The target is a TNase-like domain-containing protein from Bacillariophyta (diatoms).

Target sequence: MGTCLSVTGGQAADQHTSPIQRNLPTGAAREKVRNVYDGDTLTLVEGARRLRLLGIDTPEIDKKQPYAEEAKQFTKKRCNKRDVWVSFEGNGYERNDKYGRLLAWVWTQSGEVGGGFLCVNEGLVAEGLATVYFPKKYPKLHNASKLIQMQTEARRARRGLWRNWKDYIVMTTPNGAAFHRRECRHLSKSTHLAERKASLALDEGLHACRTCIM

Starting binder: MKNKADRELAEFILEELAKKAGGNIEKVRQSEEPDKQLDDFGIEYTDEELEEAMERVKKRLEKRKQ

Predicted structure:
Amino acid sequence: MGTCLSVTGGQAADQHTSPIQRNLPTGAAREKVRNVYDGDTLTLVEGARRLRLLGIDTPEIDKKQPYAEEAKQFTKKRCNKRDVWVSFEGNGYERNDKYGRLLAWVWTQSGEVGGGFLCVNEGLVAEGLATVYFPKKYPKLHNASKLIQMQTEARRARRGLWRNWKDYIVMTTPNGAAFHRRECRHLSKSTHLAERKASLALDEGLHACRTCIM
Amino acid sequence: MKNKADRELAEFILEELAKKAGGNIEKVRQSEEPDKQLDDFGIEYTDEELEEAMERVKKRLEKRKQ
């Protein structure tokens, strides 16, 4: 066990998923990272292209949200001024958003004996430093279920963002990507509200409403 | 946008974002907040529809300052 470097840092008995895999995805390209802006955004040397990590959302540095700096340091330690591998989702998922950022999976060597590659996107979720983020306007990610399971495991292990988290009752809408507090000011015009525990909404891949919760 | 209710909610959200930005609708237009918040509530829209909603909100805020 002396060489078992768990990226998650969590209790081994509670883990069922891993952000480390033996091989890079087909088509992954080597890129050098110039700098890391926050946990989910970095800049590549080539073309000064900005890259946004797919499938996740880290706390906001500019809003000084809890664990924002920790998420940034996780990504910085693994990526800053280093070579990484970049892969894209495919199957109709656009490679750039309307802001010109690459939408991608980022991989680094795991550092484990026997090799392997860490998916930085997944590692952040596993450590409780990011939540899953699946905008309805984009196609479903191939590993959405894996990301949700990693988030559930991080929550149950009380890692990072989940350390003092407590379940509560929330409202959902049929087509929304978020769950809301009952008092959410923008829900007054919504129809077909459904009530459920926040933990269940999270397990469905919904995220907390930016207006009334975050 | 798909229907009147969605359009009204979208514009309401955009007005609130503009107020938080001190009435600076151009800062709101250049950020990802409109897209994230509309997605939070399940509003389907094209980039063109969002821009049209932004323009309607801009005009409404300009009239209120007169």

All structures and binding effects here are computed, and would take experiments to confirm.

The first mutant, E32V, is predicted to bind more weakly than the starting design. Glu32, in the binder's third helix, lies against the target's Tyr99 and forms a salt bridge with its Arg101. Valine is short and uncharged, so it cannot keep that bridge. This is a plausible cause, though the mutant cannot be placed reliably on the target.

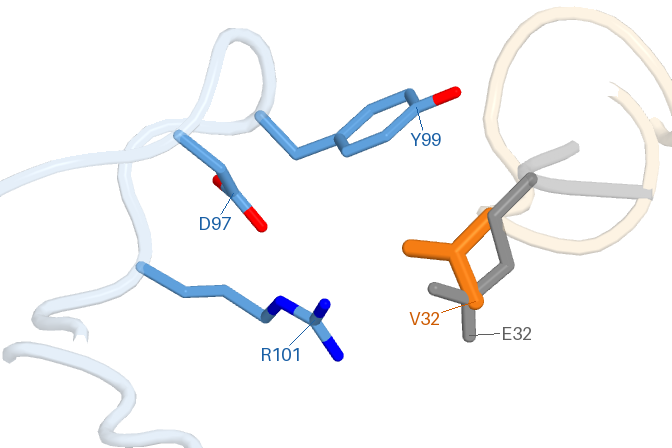
E32V beside the target's Tyr99 and Arg101, with the old side chain gray, the new one orange and target residues blue. Only one of the repeated predictions is pictured each time, with dashes for its possible hydrogen bonds; only those that persist from model to model count as bonds in the text.

E16Q with K36W also underperforms in silico. Binder Glu16, in helix 1, pairs with target Arg185, while binder Lys36, in helix 3, bridges to target Asp57 and Glu60 and rests against Tyr133 and Arg210. Both substitutions remove a charge, but the binding mode is uncertain and their effects cannot be separated.

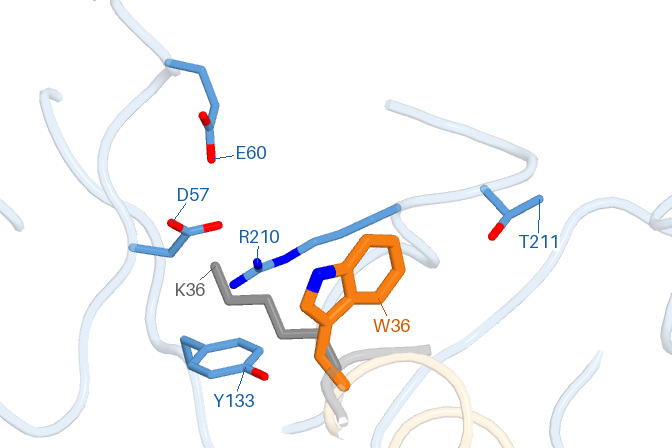
K36W among the target's Asp57, Glu60, Tyr133 and Arg210.

Combining F12H, D35S, D39S and D40E comes out far behind in the prediction. In the incumbent, Phe12 touches target His186, and the aspartates form a polar strip along helix 3. Asp35 engages the target's Lys98, Lys137 and Tyr99, Asp39 hydrogen-bonds to its Lys136 backbone, and Asp40 holds its His207 and Arg210. Disturbing so much of this strip may be the problem, but no dependable complex emerges to show it.

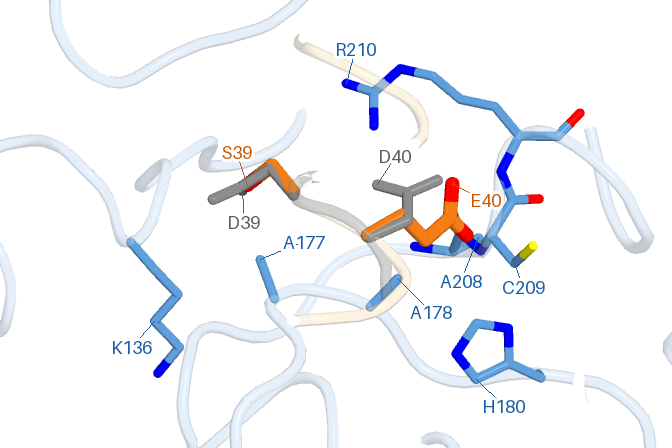
D39S and D40E laid onto the earlier design's pose, near target Lys136, Ala177, Ala178 and Arg210.

L9R plus Q37H is expected to be a much stronger binder, and becomes the incumbent. In helix 1, Leu9 simply leans on target His186, whereas arginine hydrogen-bonds to that residue's backbone and reaches Ser188. In helix 3, Gln37 only grazes target Thr211, while histidine settles against Arg210. Binder Glu16 also gains a hydrogen bond to His186. A long hydrogen-bond donor seems well suited to the available backbone of this target loop, although either substitution could be responsible.

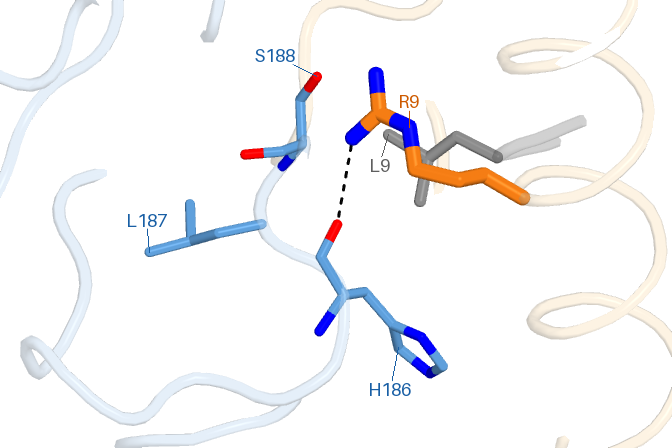
L9R next to the target's His186, Leu187 and Ser188.

F12D comes out ahead in the prediction and is carried forward. In this background, both the old and new side chains on helix 1 only brush target His186, so the contacts don't explain the gain. Perhaps an acid suits the basic surroundings better than an underused aromatic ring.

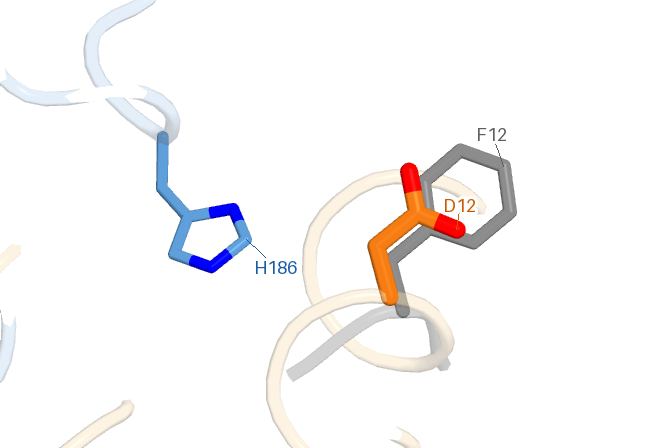
F12D near the target's His186.

F41R is computed to be strongly unfavorable. Binder Phe41, in helix 3, nestles among the target's His180, Cys184, His186, Leu187, Cys209 and Thr211. Arginine hydrogen-bonds to His186 and Thr211 but gives up the rest of that pocket. Helix 1 suffers too, as Arg9 and Glu16 lose their hydrogen bonds to target His186. The likely lesson is that new polar contacts do not repay the loss of a well-enclosed hydrophobic ring.

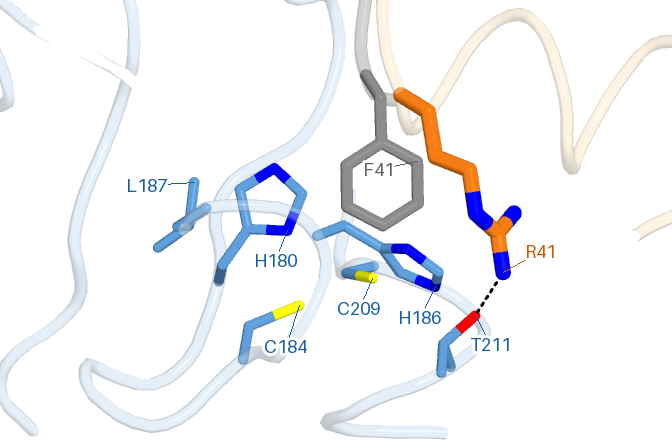
F41R with the target's His180, Cys184, His186, Leu187, Cys209 and Thr211.

The mutant carrying K36D, H37E, D40F and G42T is predicted to bind far more weakly, and its position on the target is unresolved. It reverses the charge facing target Asp57, replaces the histidine lying on Arg210, and removes the carboxylate that holds His207 and Arg210. It also adds bulk at a binder loop glycine that skims target Asn175 and Gly176. Any of these could hurt.

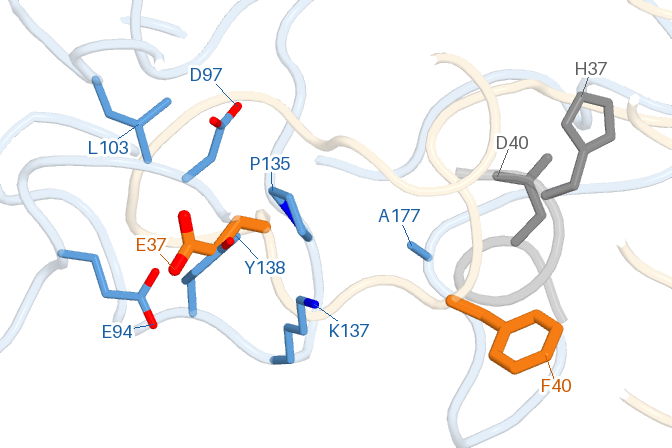
D40F and H37E superimposed on the earlier design's pose, with target Asp97, Pro135, Lys137, Tyr138 and Ala177.

E16F with D40E underperforms by a wide margin in silico. Phe16 lies against the target's Arg185, His186 and Thr211, but cannot make the salt bridge or hydrogen bond that Glu16 does. Glu40 keeps the bonds to target His207 and Arg210 and spreads against Cys209, while neighboring binder Phe41 loses touch with Thr211. Lost polar pairing and crowding from the longer acid are both possible causes.

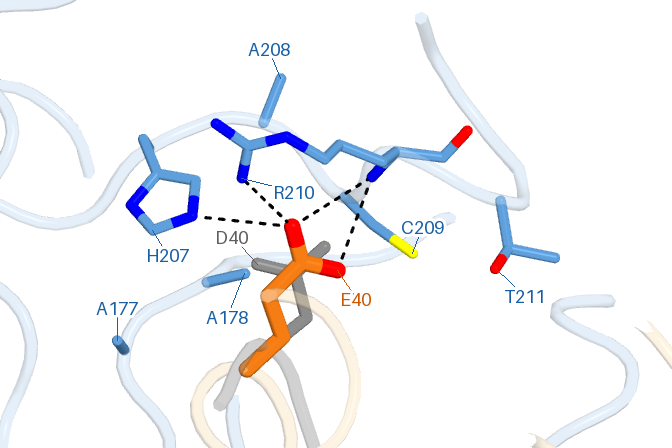
D40E beside the target's Ala177, Ala178, His207, Cys209 and Arg210.

Together, I13S, K20Y, E33K and D47W are expected to make a much weaker binder. The incumbent's Ile13 covers target His186, its Glu33 pairs with Lys63, and its Asp47, in helix 4, pairs with Lys98. Binder Lys20 has no lasting partner. The substitutions take away a hydrophobic contact and acids facing target lysines, but without a trustworthy model of the complex I can't single one out.

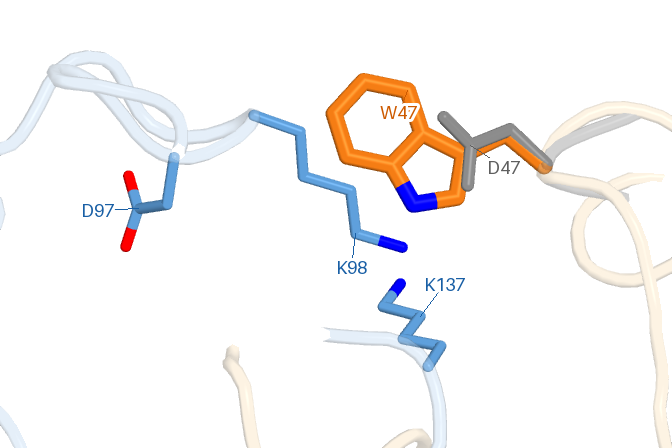
D47W overlaid on the earlier design's pose, near target Asp97, Lys98 and Lys137.

E33A is predicted to bind about as well as the incumbent, which stays. Binder Glu33 bridges to target Lys63 but also sits close to the like-charged Glu60. Alanine makes no stable contact, and binder Lys36 picks up a backbone hydrogen bond to target Arg210. Attraction and repulsion may roughly cancel at position 33, so a salt bridge in a model is not always worth much.

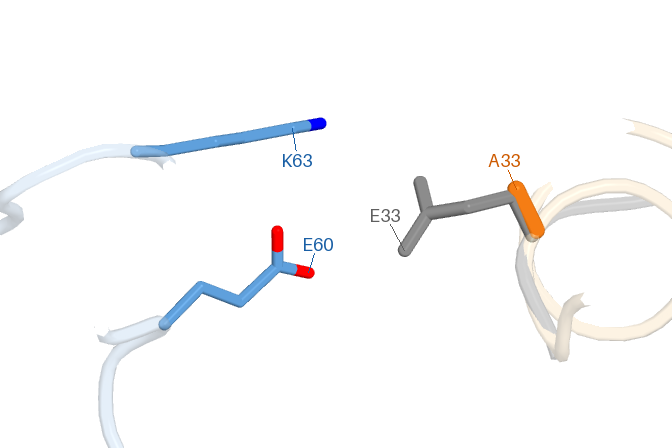
E33A by the target's Glu60 and Lys63.

The combination of L17F, D35E, D40E and F41E comes out far behind in the prediction, with no clear binding mode. Binder Leu17 makes no regular target contact, and the substitutions at 35 and 40 lengthen interface acids. F41E puts a charge where the ring fills the target's histidine- and cysteine-lined pocket. Given F41R, that is a reasonable suspect, though it is not isolated here.

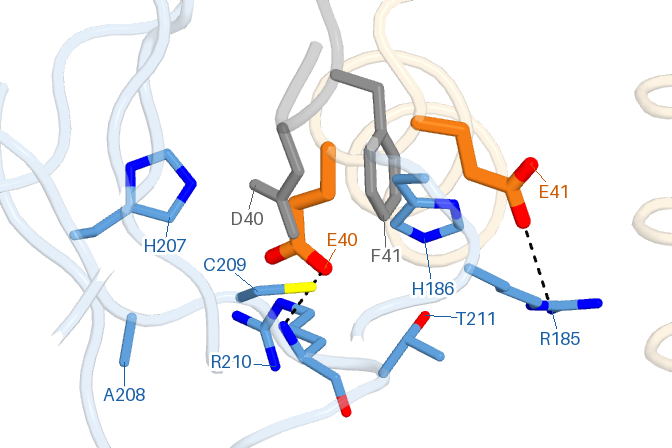
D40E and F41E with target Arg185, His186, His207, Cys209 and Arg210.

D40E alone is computed to be unfavorable. Glutamate still hydrogen-bonds to target His207 and the Arg210 backbone, but this time the salt bridge to Arg210 is gone. As in the E16F/D40E mutant, it presses against Cys209 and binder Phe41 loses target Thr211. That shared pattern suggests a site sized for aspartate, where one extra methylene disturbs the fit.

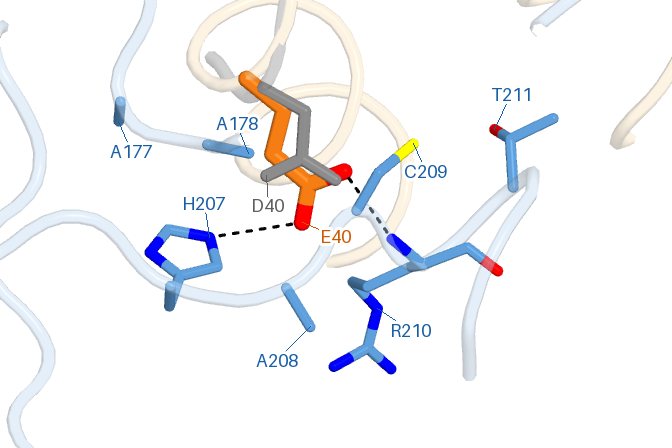
D40E against the target's Ala178, His207, Cys209, Arg210 and Thr211.

I13Q, R29W, Q30V and K36E together are predicted to bind much more weakly. Binder Arg29 and Gln30, in helix 2, only graze target Tyr99. The other substitutions make the contact with target His186 polar and turn the partner of Asp57 into an acid. Repulsion there would make sense, but the complex is too uncertain to confirm it.

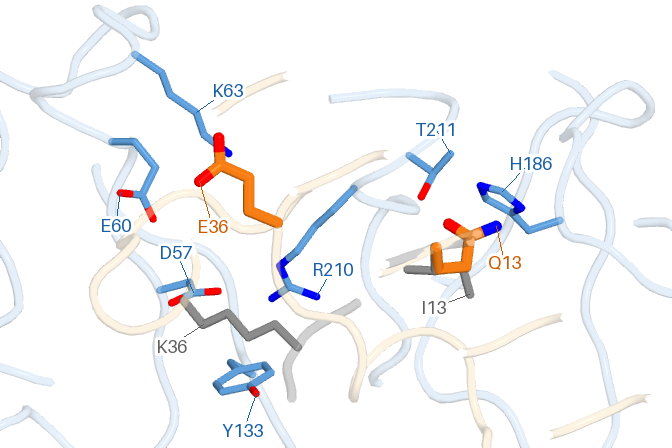
K36E and I13Q laid onto the earlier design's pose, with target Asp57, Glu60, Tyr133 and His186.

The mutant with E32W, D40W, F41W and L50Q underperforms badly in silico and finds no convincing placement. Tryptophans replace the acid bridging target Arg52 and Arg101, the aspartate at His207 and Arg210, and the pocket-filling phenylalanine. Binder Leu50, in helix 4, merely skims target Lys98. Lost charges and excess bulk probably both count.

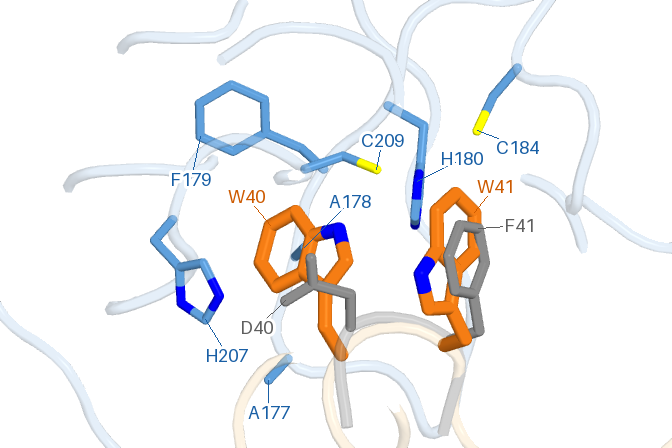
D40W and F41W superimposed on the earlier design's pose, near target Ala178, His180, Cys184, His207 and Cys209.

P34A, D35E, K36R and L38F, all in helix 3, together outperform the incumbent in silico and replace it. Glu35 keeps the bonds to target Lys98, Lys137 and Tyr99 and now also lies along Lys98. Arg36 keeps the bridge to target Asp57 and adds a hydrogen bond to Tyr133. Positions 34 and 38 make no persistent target contact before or after, so any effect is probably on the helix itself.

Elsewhere, binder Ala5 and Glu8 reach target Lys189, while the Glu33 bridge to Lys63 and the Asp40 bridge to Arg210 drop out. Extending side chains while keeping their charge seems to suit positions 35 and 36, but the credit belongs to the whole set.

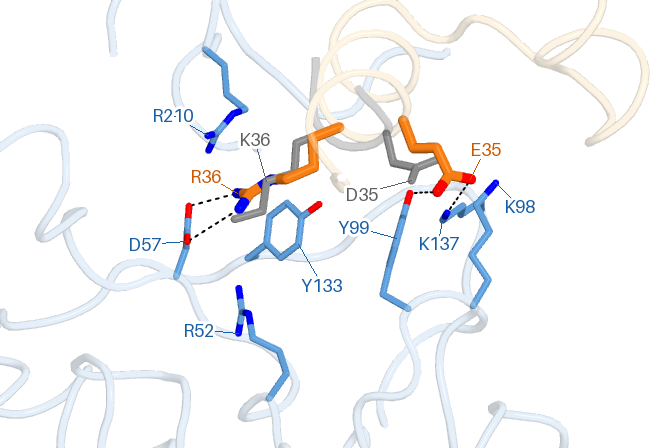
K36R and D35E with the target's Asp57, Lys98, Tyr99, Tyr133, Lys137 and Arg210.

R36Y with D47N is expected to be a far weaker binder. Tyr36 still lies against target Tyr133 and Arg210 and hydrogen-bonds to Arg52, but the Asp57 salt bridge disappears. Asn47 just brushes target Lys98, where Asp47 forms a bridge. Binder Asp39 and Asp40 also lose contacts with target Lys136 and Ala177, respectively. Removing the charge pairs is the likeliest explanation, with each one's share unknown.

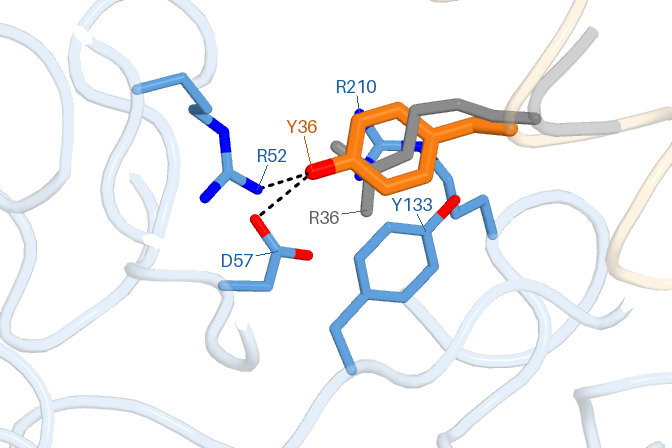
R36Y among the target's Arg52, Asp57, Tyr133 and Arg210.

E16Q comes out about level in the prediction, so the incumbent stands. Glutamine stays against target Arg185 but loses the salt bridge and the hydrogen bond to His186. Binder Asp12 takes over both interactions, which may be why the loss is tolerated.

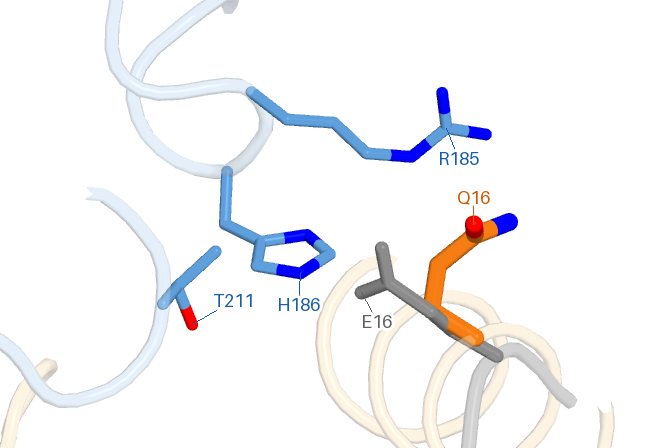
E16Q next to the target's Arg185, His186 and Thr211.

The best design overall carries L9R, F12D, P34A, D35E, K36R, Q37H and L38F. It is predicted to bind much more tightly than the start, with a confidently modelled interface.

Final binder: MKNKADRERAEDILEELAKKAGGNIEKVRQSEEAERHFDDFGIEYTDEELEEAMERVKKRLEKRKQ

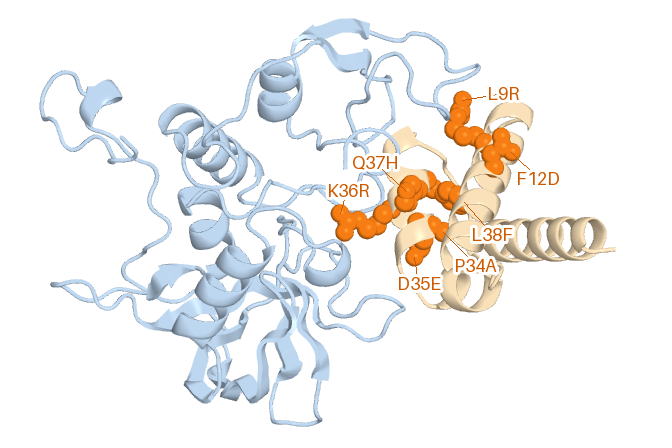
The final complex, with the target pale blue, the binder pale orange and side chains that differ from the start as orange spheres.

Against this target, the predictions favor a binder whose helix 3 sets phenylalanine at 41 into the pocket around His180, Cys184 and Cys209, with a short aspartate at 40 facing His207. They favor an acid at 32 for target Arg101. The best design also has acids at 35, 39 and 47 along the target's lysine-rich loops, arginine at 36 for Asp57 and Tyr133, and histidine at 37 against Arg210, though none of these is tested alone.

On helix 1, the preferred arrangement has arginine at 9 reaching the backbone of the target's His186 loop, isoleucine at 13 against that histidine, and aspartate over phenylalanine at 12. Position 33 tolerates alanine, and 16 tolerates glutamine with Asp12 present. The clearest things to avoid are arginine at 41, a longer acid at 40 and valine at 32. Every mutant with an acid or aromatic at 36 also falls behind in the prediction, although always alongside other substitutions.